Nonpolar side chains gain from being buried, while charged ones pay for losing their water unless they find a partner. The site considered here, on a universal stress protein family protein from Cytophagaceae, contains both kinds, and a nanobody must accommodate them together. All structures and binding effects below are computed predictions, not experimental measurements.

Target sequence: MKTAFYATDCSVDSALALRRWQTANPNESLRLTILHSYDLDDSLALTRETYRAAKQQAKARLDQWLEMLTQSWAGELNPETLLASPELAITMHLLLRSYDFLLLDEQVISETILHQTKVKVCRLTDHELCLLTI

Starting nanobody: QVQLQESGGGLVQPGGSLRLSCAASGFISNIYLESWVRQAPGEGREWVSFINVVEGDTYYADSVKGRFTIARDNVKNTLYLLMDSLKSDDTAVYYCAKLKNSSPPEDFEYWGQGTQVTVSS

Structure prediction before any mutation:
Amino acid sequence: MKTAFYATDCSVDSALALRRWQTANPNESLRLTILHSYDLDDSLALTRETYRAAKQQAKARLDQWLEMLTQSWAGELNPETLLASPELAITMHLLLRSYDFLLLDEQVISETILHQTKVKVCRLTDHELCLLTI
Amino acid sequence: QVQLQESGGGLVQPGGSLRLSCAASGFISNIYLESWVRQAPGEGREWVSFINVVEGDTYYADSVKGRFTIARDNVKNTLYLLMDSLKSDDTAVYYCAKLKNSSPPEDFEYWGQGTQVTVSS
């Protein structure tokens, strides 16, 4: 089973993009790590209490968002949360783990990191359907 | 400015253990993540582990999971890496690194000088 990583903002558009990608790749069963990268309001101090509250809210948002996928998803889903920008979260996962695919919306990731990790990037924009080739 | 200093490296046989330490020469405000990164000769950086300094959540590279433990001593403001079941593949210079909570973060802002770990029979 091939592995993939996707960072979501837990929007409806994010779920629709991912479902379109799966529909375009019907012969692929994936172990998909889905990460909700969340932020702390800039006006809040980073304390144990503000961190725990933000993490709990992020987990709840991700759980609700995943309900939009679970009825139609063919592979495995591994949900995670991380207090980080989307770009940092993607970079940490690419450097710490091996993935066959990185599914991207609009995030910009260093070409050096992408080359070093040799991950196949699939953009989920409205203009392109990333198809698995070779 | 503030300097990070690693210590605890050395020569060890396969299967052995080491404890690395990272101390800072002064206070750095708003640190969110602390990390161990290693680099073998002629290779790129490999992130080994992260710790969230707020609640102590830990993250490990698959290559070290179950063998290495990242930990903080908040009283001493010291970061540790406990390494067990060492293999030849673990031979590298090990660096500690720290990242402030800022948006958007792009790279770690503070780095140590490194400590050599050599695993050989």
């Amino acid at each position: 089973m091939k592995t993939a990583f996707y960072a979501t903002d837990c929007s409806v558009d994010s779920a629709l993009a991912l479902r379109r990608w799966q529909t375009a790749n019907p012969n692929e069963s994936l172990r998909l790590t889905i990460l909700h990268s969340y932020d702390l309001d800039d006006s809040l101090a980073l304390t144990r209490e503000t961190y725990r509250a933000a993490k709990q809210q992020a987990k709840a948002r991700l759980d609700q968002w995943l309900e939009m996928l679970t009825q139609s998803w063919a592979g495995e889903l591994n949900p995670e949360t991380l207090l980080a920008s989307p770009e940092l979260a993607i970079t940490m996962h690419l450097l710490l783990r091996s993935y066959d695919f990185l599914l991207l919306d609009e995030q910009v990731i260093s070409e050096t990191i992408l080359h070093q990790t040799k991950v196949k990037v699939c953009r989920l924009t409205d203009h392109e359907l990333c198809l698995l080739t070779i | 400015q503030v300097q990070l200093q690693e210590s605890g490296g050395g020569l060890v046989q396969p299967g052995g253990s080491l404890r690395l330490s990272c101390a800072a020469s002064g206070f750095i405000s708003n640190i969110y993540l602390e990390s161990w990164v290693r680099q073998a000769p002629g290779e790129g950086r490999e992130w080994v582990s992260f710790i969230n300094v707020v609640e102590g959540d830990t993250y490990y590279a698959d290559s070290v999971k179950g063998r290495f433990t990242i930990a903080r001593d908040n009283v001493k403001n010291t970061l540790y890496l406990l390494m067990d079941s060492l293999k030849s593949d673990d031979t590298a210079v090990y660096y500690c690194a720290k990242l402030k909570n800022s948006s958007p973060p792009e790279d770690f802002e503070y780095w140590g000088q490194g400590t050599q770990v050599t695993v050989s029979s």

Numbering is sequential along each chain and follows no antibody scheme. CDR1, CDR2 and CDR3 are the nanobody's variable loops. Each variant is made from, and compared with, the best design so far, called the incumbent.

## Variant 1: D57T

Q: What does D57T do to the binder by replacing a CDR2 aspartate with threonine?

A: The modelled interface deteriorates, and Asp57 stays. The edit removes a negative charge, but neither design is placed reliably on the target, so contacts cannot explain the loss.

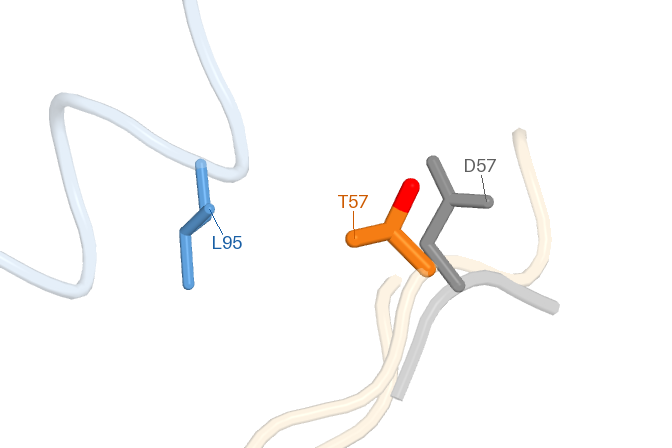
D57T near target Leu95, with the old binder laid onto the new pose, the old side chain gray, the new one orange and the target residue blue. Throughout, dashed lines are the polar contacts of just the one model drawn; some don't hold up in repeat predictions, and the text doesn't count them.

## Variant 2: L99Y

Q: How does L99Y, which puts an aromatic ring into CDR3, compare with the incumbent?

A: The modelled interface is essentially unchanged, and Leu99 is retained. Tyrosine is larger and more polar than leucine, but with both poses uncertain, its partners are unknown.

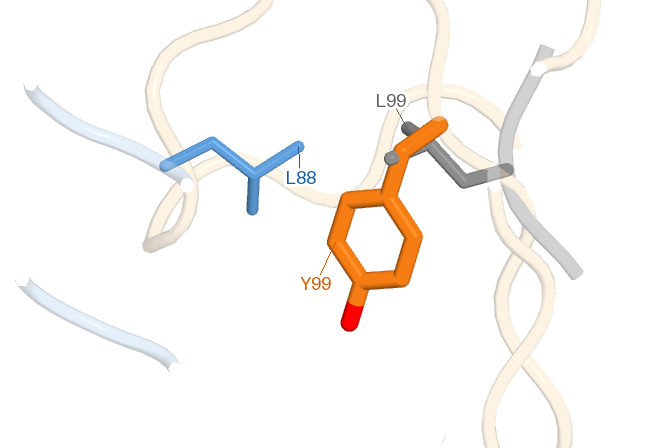
L99Y beside target Leu88.

## Variant 3: V54N

Q: V54N swaps a nonpolar CDR2 side chain for an amide. What follows?

A: The modelled interface deteriorates, so Val54 remains. An amide is costlier to bury than valine, which may matter here, although neither design has a dependable pose to support that inference.

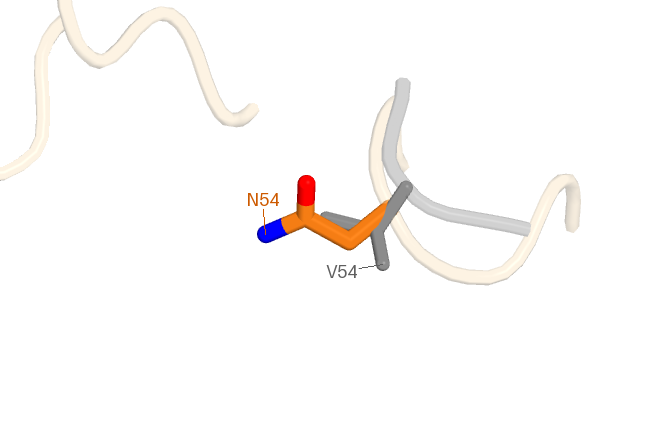
V54N, with the old binder laid onto the new pose and no target residue close enough to draw.

## Variant 4: Y59V

Q: What happens when Y59V puts valine in place of a CDR2 tyrosine?

A: With this edit the modelled interface deteriorates, and the starting design remains the incumbent. Valine offers less reach and surface than a ring, a possible cause that the unsettled poses cannot confirm.

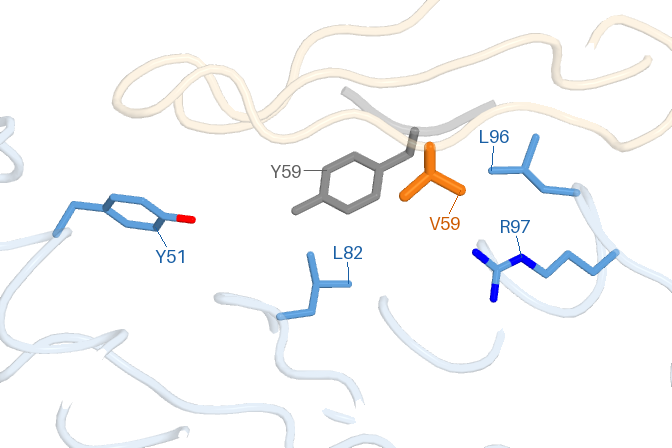
Y59V with target Tyr51, Leu82, Leu96 and Arg97.

## Variant 5: N52I

Q: N52I exchanges a CDR2 amide for a branched hydrocarbon. How does the variant fare?

A: The modelled interface improves, and N52I is carried forward. The binder had no reliable placement with Asn52, and it now adopts a pose in which Ile52 rests against Tyr51 on a target helix. A nonpolar side chain plausibly suits that ring better than an amide that needs hydrogen bonds.

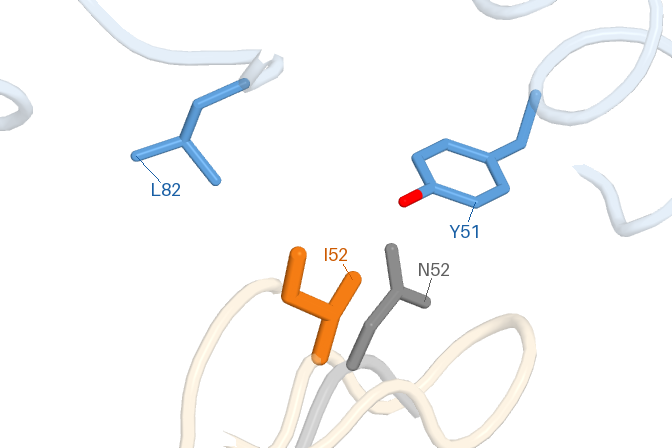
N52I with target Tyr51 and Leu82.

## Variant 6: Y59W

Q: What is the effect of Y59W, which enlarges an aromatic side chain in CDR2?

A: The modelled interface improves, making this variant the incumbent. Both Tyr59 and Trp59 lie against Leu82 on a target strand. The broader indole might cover the leucine more fully, but the partner is the same, so the contacts leave the gain largely unexplained.

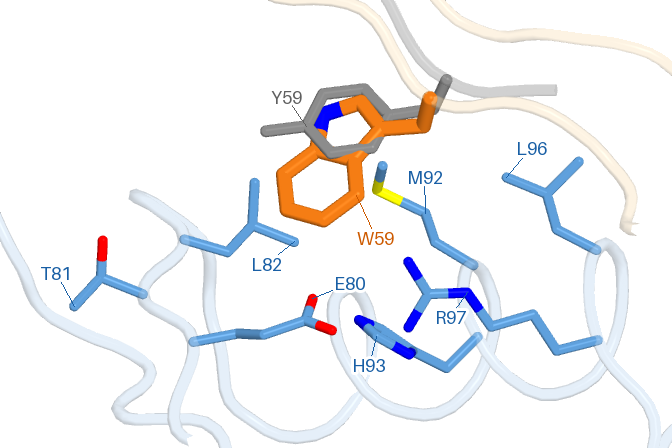
Y59W among target residues including Leu82, Met92, His93 and Leu96.

## Variant 7: S102R

Q: S102R puts a long, positive side chain into CDR3. What results?

A: The modelled interface improves, and Arg102 is kept. Ser102 had no lasting contact, whereas arginine forms a salt bridge with target Asp39, touches Leu83 and makes backbone hydrogen bonds with Ser85. Binder Pro104 also gains contact with target Glu87. Reaching the acidic loop probably helps, though the other new contacts may contribute.

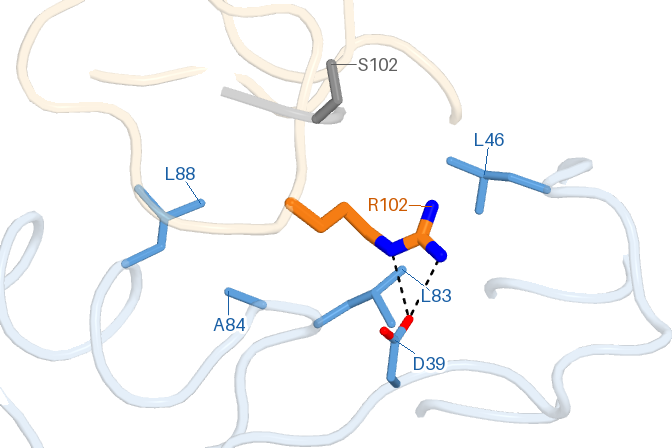
S102R, with the old binder laid onto the new pose, near target Asp39, Leu46, Leu83, Ala84 and Leu88.

## Variant 8: V54W

Q: How does the design respond to V54W, valine to tryptophan in CDR2?

A: Its modelled interface deteriorates, and the edit is dropped. Val54 nestles among target Leu46, Thr47, Arg48 and Tyr51, while tryptophan keeps only Leu46 and Arg48. Binder Glu55 and Asp57 also lose their packing against target Arg52 and Tyr51, respectively, although binder Tyr32 gains target Leu88. The bulky ring seems to displace its neighbours. Together with V54N, this suggests a preference for something small and nonpolar.

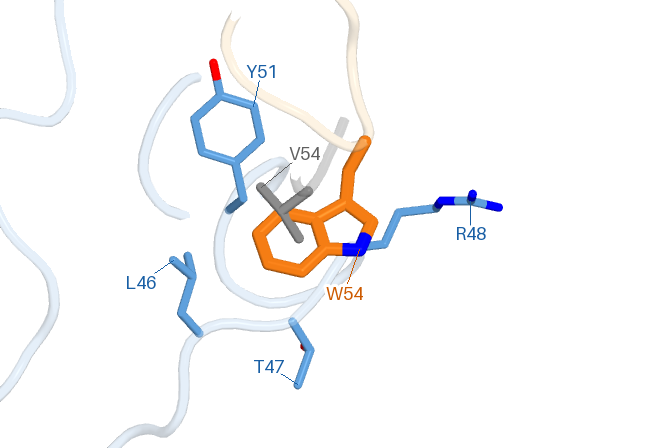
V54W with target Leu46, Thr47, Arg48 and Tyr51.

## Variant 9: E55I

Q: E55I turns an acidic CDR2 residue into a hydrophobic one. Where does it rank?

A: The modelled interface holds about level, and Glu55 stays. Glutamate lies against target Tyr51 and forms salt bridges with Arg48 and Arg52. Isoleucine gives up the bridges, touches Leu46 and Tyr51, and has a backbone hydrogen bond to Arg48. Within the binder, Tyr32 and Trp59 gain target contacts while Ile52 and Val54 lose some, so the changes may simply cancel.

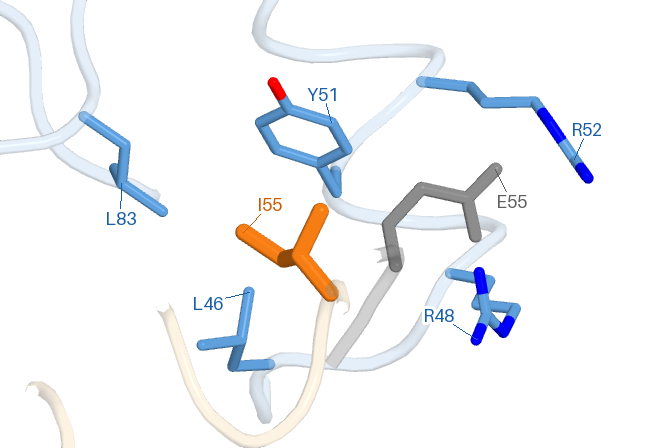
E55I with target Leu46, Arg48, Tyr51, Arg52 and Leu83.

## Variant 10: W59Y

Q: What does W59Y do by returning this CDR2 position to tyrosine?

A: It leaves the modelled interface much the same, and the incumbent keeps Trp59. Either ring meets target Leu82. Binder Ile52 loses target Tyr51, but binder Arg102 adds packing against target Asp39, and binder Lys65 no longer sits near the like charge of target Arg97. Since the reversal does not undo the earlier gain, tryptophan's advantage is uncertain.

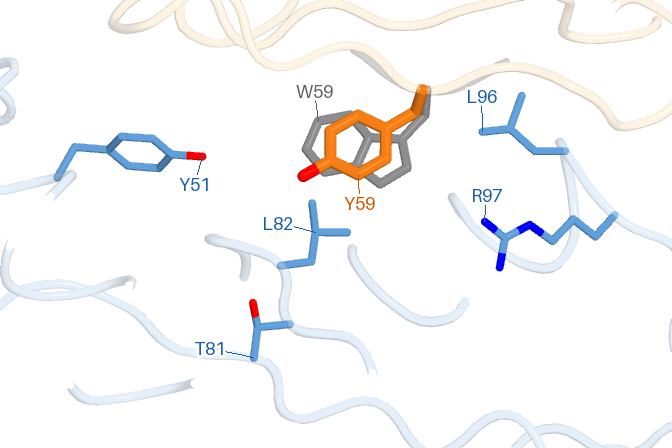
W59Y with target Tyr51, Thr81, Leu82, Leu96 and Arg97.

## Variant 11: F50I

Q: F50I trades one hydrophobic CDR2 side chain for another. What is the outcome?

A: The modelled interface deteriorates, so Phe50 is retained. Both residues contact Met92 and Leu96 on a target helix. Binder Trp59 gains target His93 and Leu96, while binder Ile52 loses target Tyr51. The flat phenyl ring may fill this space better, but the contacts alone do not settle why.

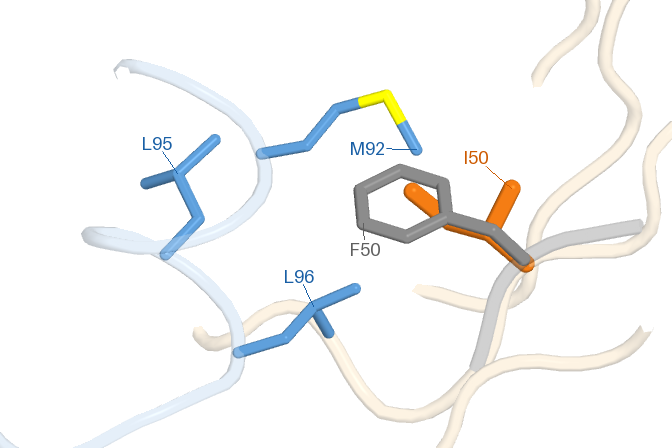
F50I with target Met92, Leu95 and Leu96.

## Variant 12: N101R

Q: What comes of N101R, which sets another arginine beside binder Arg102 in CDR3?

A: The modelled interface improves, and the variant becomes the incumbent. Asn101 only grazed target Leu88, whereas Arg101 forms a salt bridge with Asp39 and lies along Leu46. Binder Tyr32 gains target Leu88, and binder Trp59 gains His93 and Leu96, although Arg102 lets go of target Leu83 and Ser85. Arginine probably suits this spot because its charged tip can pair with the acid while its stem covers the leucine.

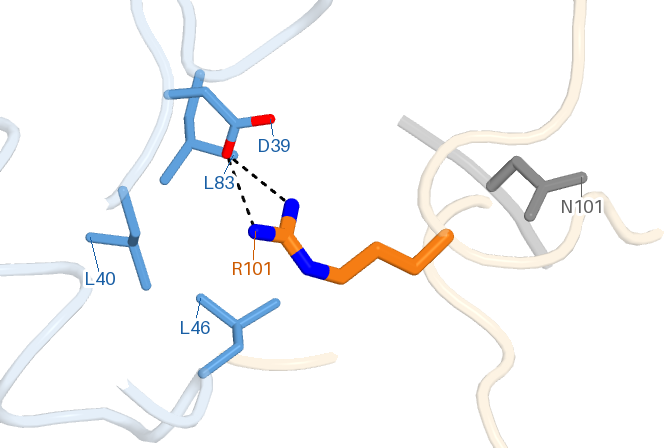
N101R with target Asp39, Leu40, Leu46 and Leu83.

## Variant 13: W59Y

Q: With Arg101 now in the binder, how does W59Y fare?

A: There is no appreciable change in the modelled interface, and Trp59 stays. Tyrosine keeps target Leu82 and Met92 but loses His93 and Leu96, while binder Glu106 picks up target Ser110. Tryptophan's additional contacts appear to be worth little, so either large ring may serve.

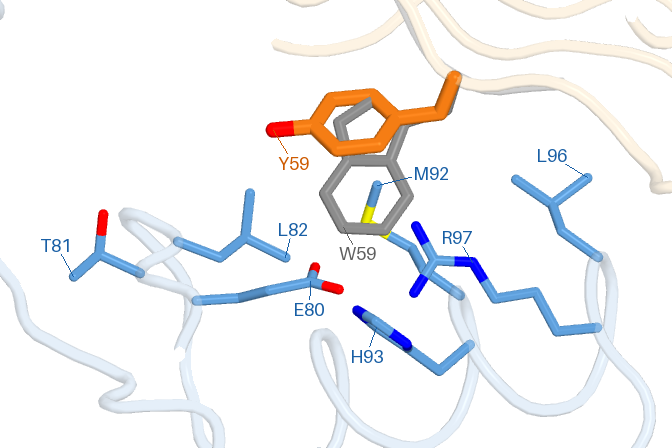
W59Y among target residues including Leu82, Met92, His93 and Leu96.

## Variant 14: L33T

Q: L33T places a shorter, more polar residue in CDR1. What happens?

A: The modelled interface deteriorates sharply, and Leu33 remains. Threonine still touches target Met92, as leucine did, but binder Tyr32 loses target Leu46 and Leu88, and binder Glu55 loses its salt bridge to target Arg48. New contacts from binder Trp47 to Met92 and binder Arg101 to Leu83 do not compensate. Leucine's nonpolar bulk may seat the surrounding loops, which would explain why the losses spread.

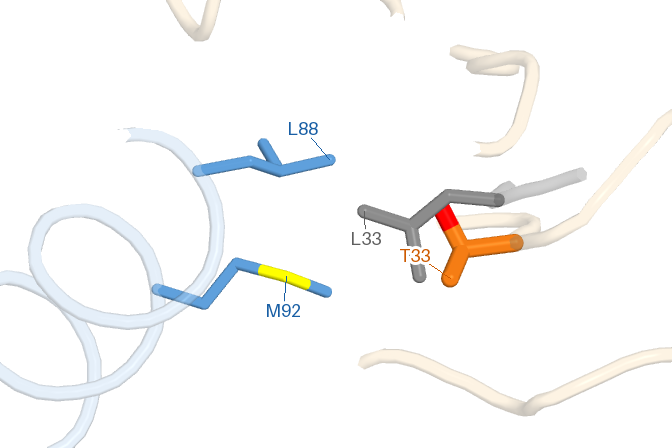
L33T with target Leu88 and Met92.

## Variant 15: E106L

Q: What does E106L, glutamate to leucine in CDR3, do?

A: The modelled interface stays roughly level, and the edit is not adopted. Glu106 has no persistent partner, while leucine reaches target Thr91, Leu95 and Ile113. Binder Tyr32 loses target Leu88, which may offset the gain. Added hydrophobic contact does not guarantee stronger predicted binding.

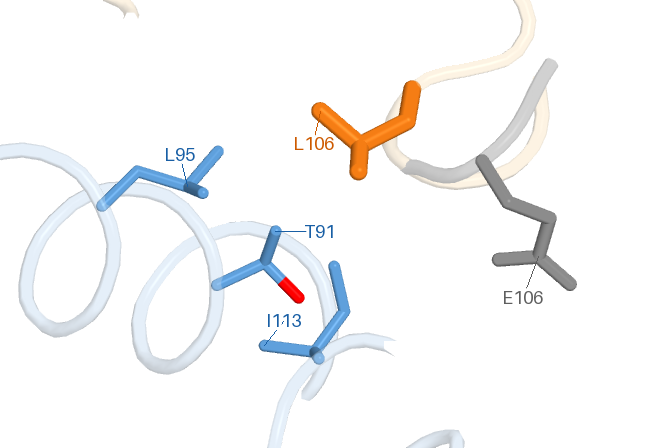
E106L with target Thr91, Leu95 and Ile113.

## Variant 16: E109Q

Q: E109Q converts a CDR3 acid to its amide. How does it compare?

A: The modelled interface is effectively unchanged, and Glu109 stays. Neither side chain makes sustained contact with the target, which probably explains why the charge matters little.

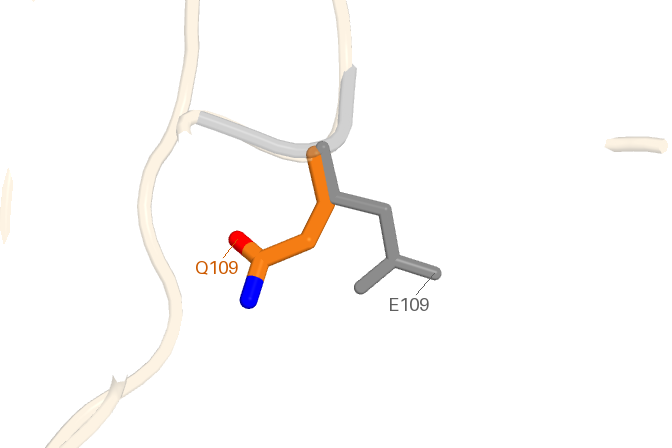
E109Q, with no target residue close enough to draw.

## What the target wants

The best design overall is variant 12, which carries N52I, Y59W, N101R and S102R. Its modelled interface improves greatly on that of the starting design and is predicted with confidence.

Final nanobody: QVQLQESGGGLVQPGGSLRLSCAASGFISNIYLESWVRQAPGEGREWVSFIIVVEGDTWYADSVKGRFTIARDNVKNTLYLLMDSLKSDDTAVYYCAKLKRRSPPEDFEYWGQGTQVTVSS

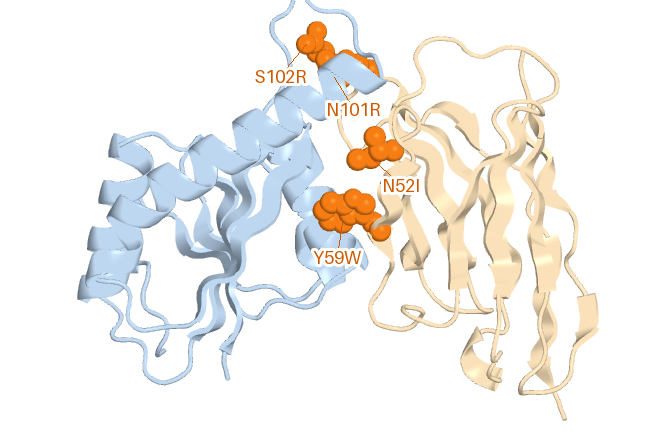
The final complex, with the target pale blue, the binder pale orange and the side chains that differ from the start as orange spheres.

The predictions favor nonpolar cover for the target's helical face from Leu88 to Leu96. Binder Leu33 and Phe50 both meet target Met92, and a large aromatic at binder position 59, tryptophan or tyrosine, extends the cover to target Leu82. Binder Tyr32, Trp47, Leu99 and Pro105 also touch this face, although no variant establishes their importance.

Around target Tyr51, the predictions favor aliphatic side chains, with isoleucine at binder position 52 and a compact valine at 54. Binder Asp57 hydrogen bonds to that tyrosine and pairs with target Lys55, which may explain its advantage over threonine. The salt bridges of binder Glu55 appear exchangeable for packing. At the target's acidic loop, arginine is favored at binder positions 101 and 102: both pair with Asp39 in the final model, and Arg102 also reaches Asp42.

Leucine at binder position 106 and glutamine at 109 bring no predicted benefit. The choices to avoid, according to the predictions, are an amide or a bulky ring at 54, a smaller aliphatic residue in place of the ring at 50 or 59, threonine at 57 and, above all, threonine in place of Leu33.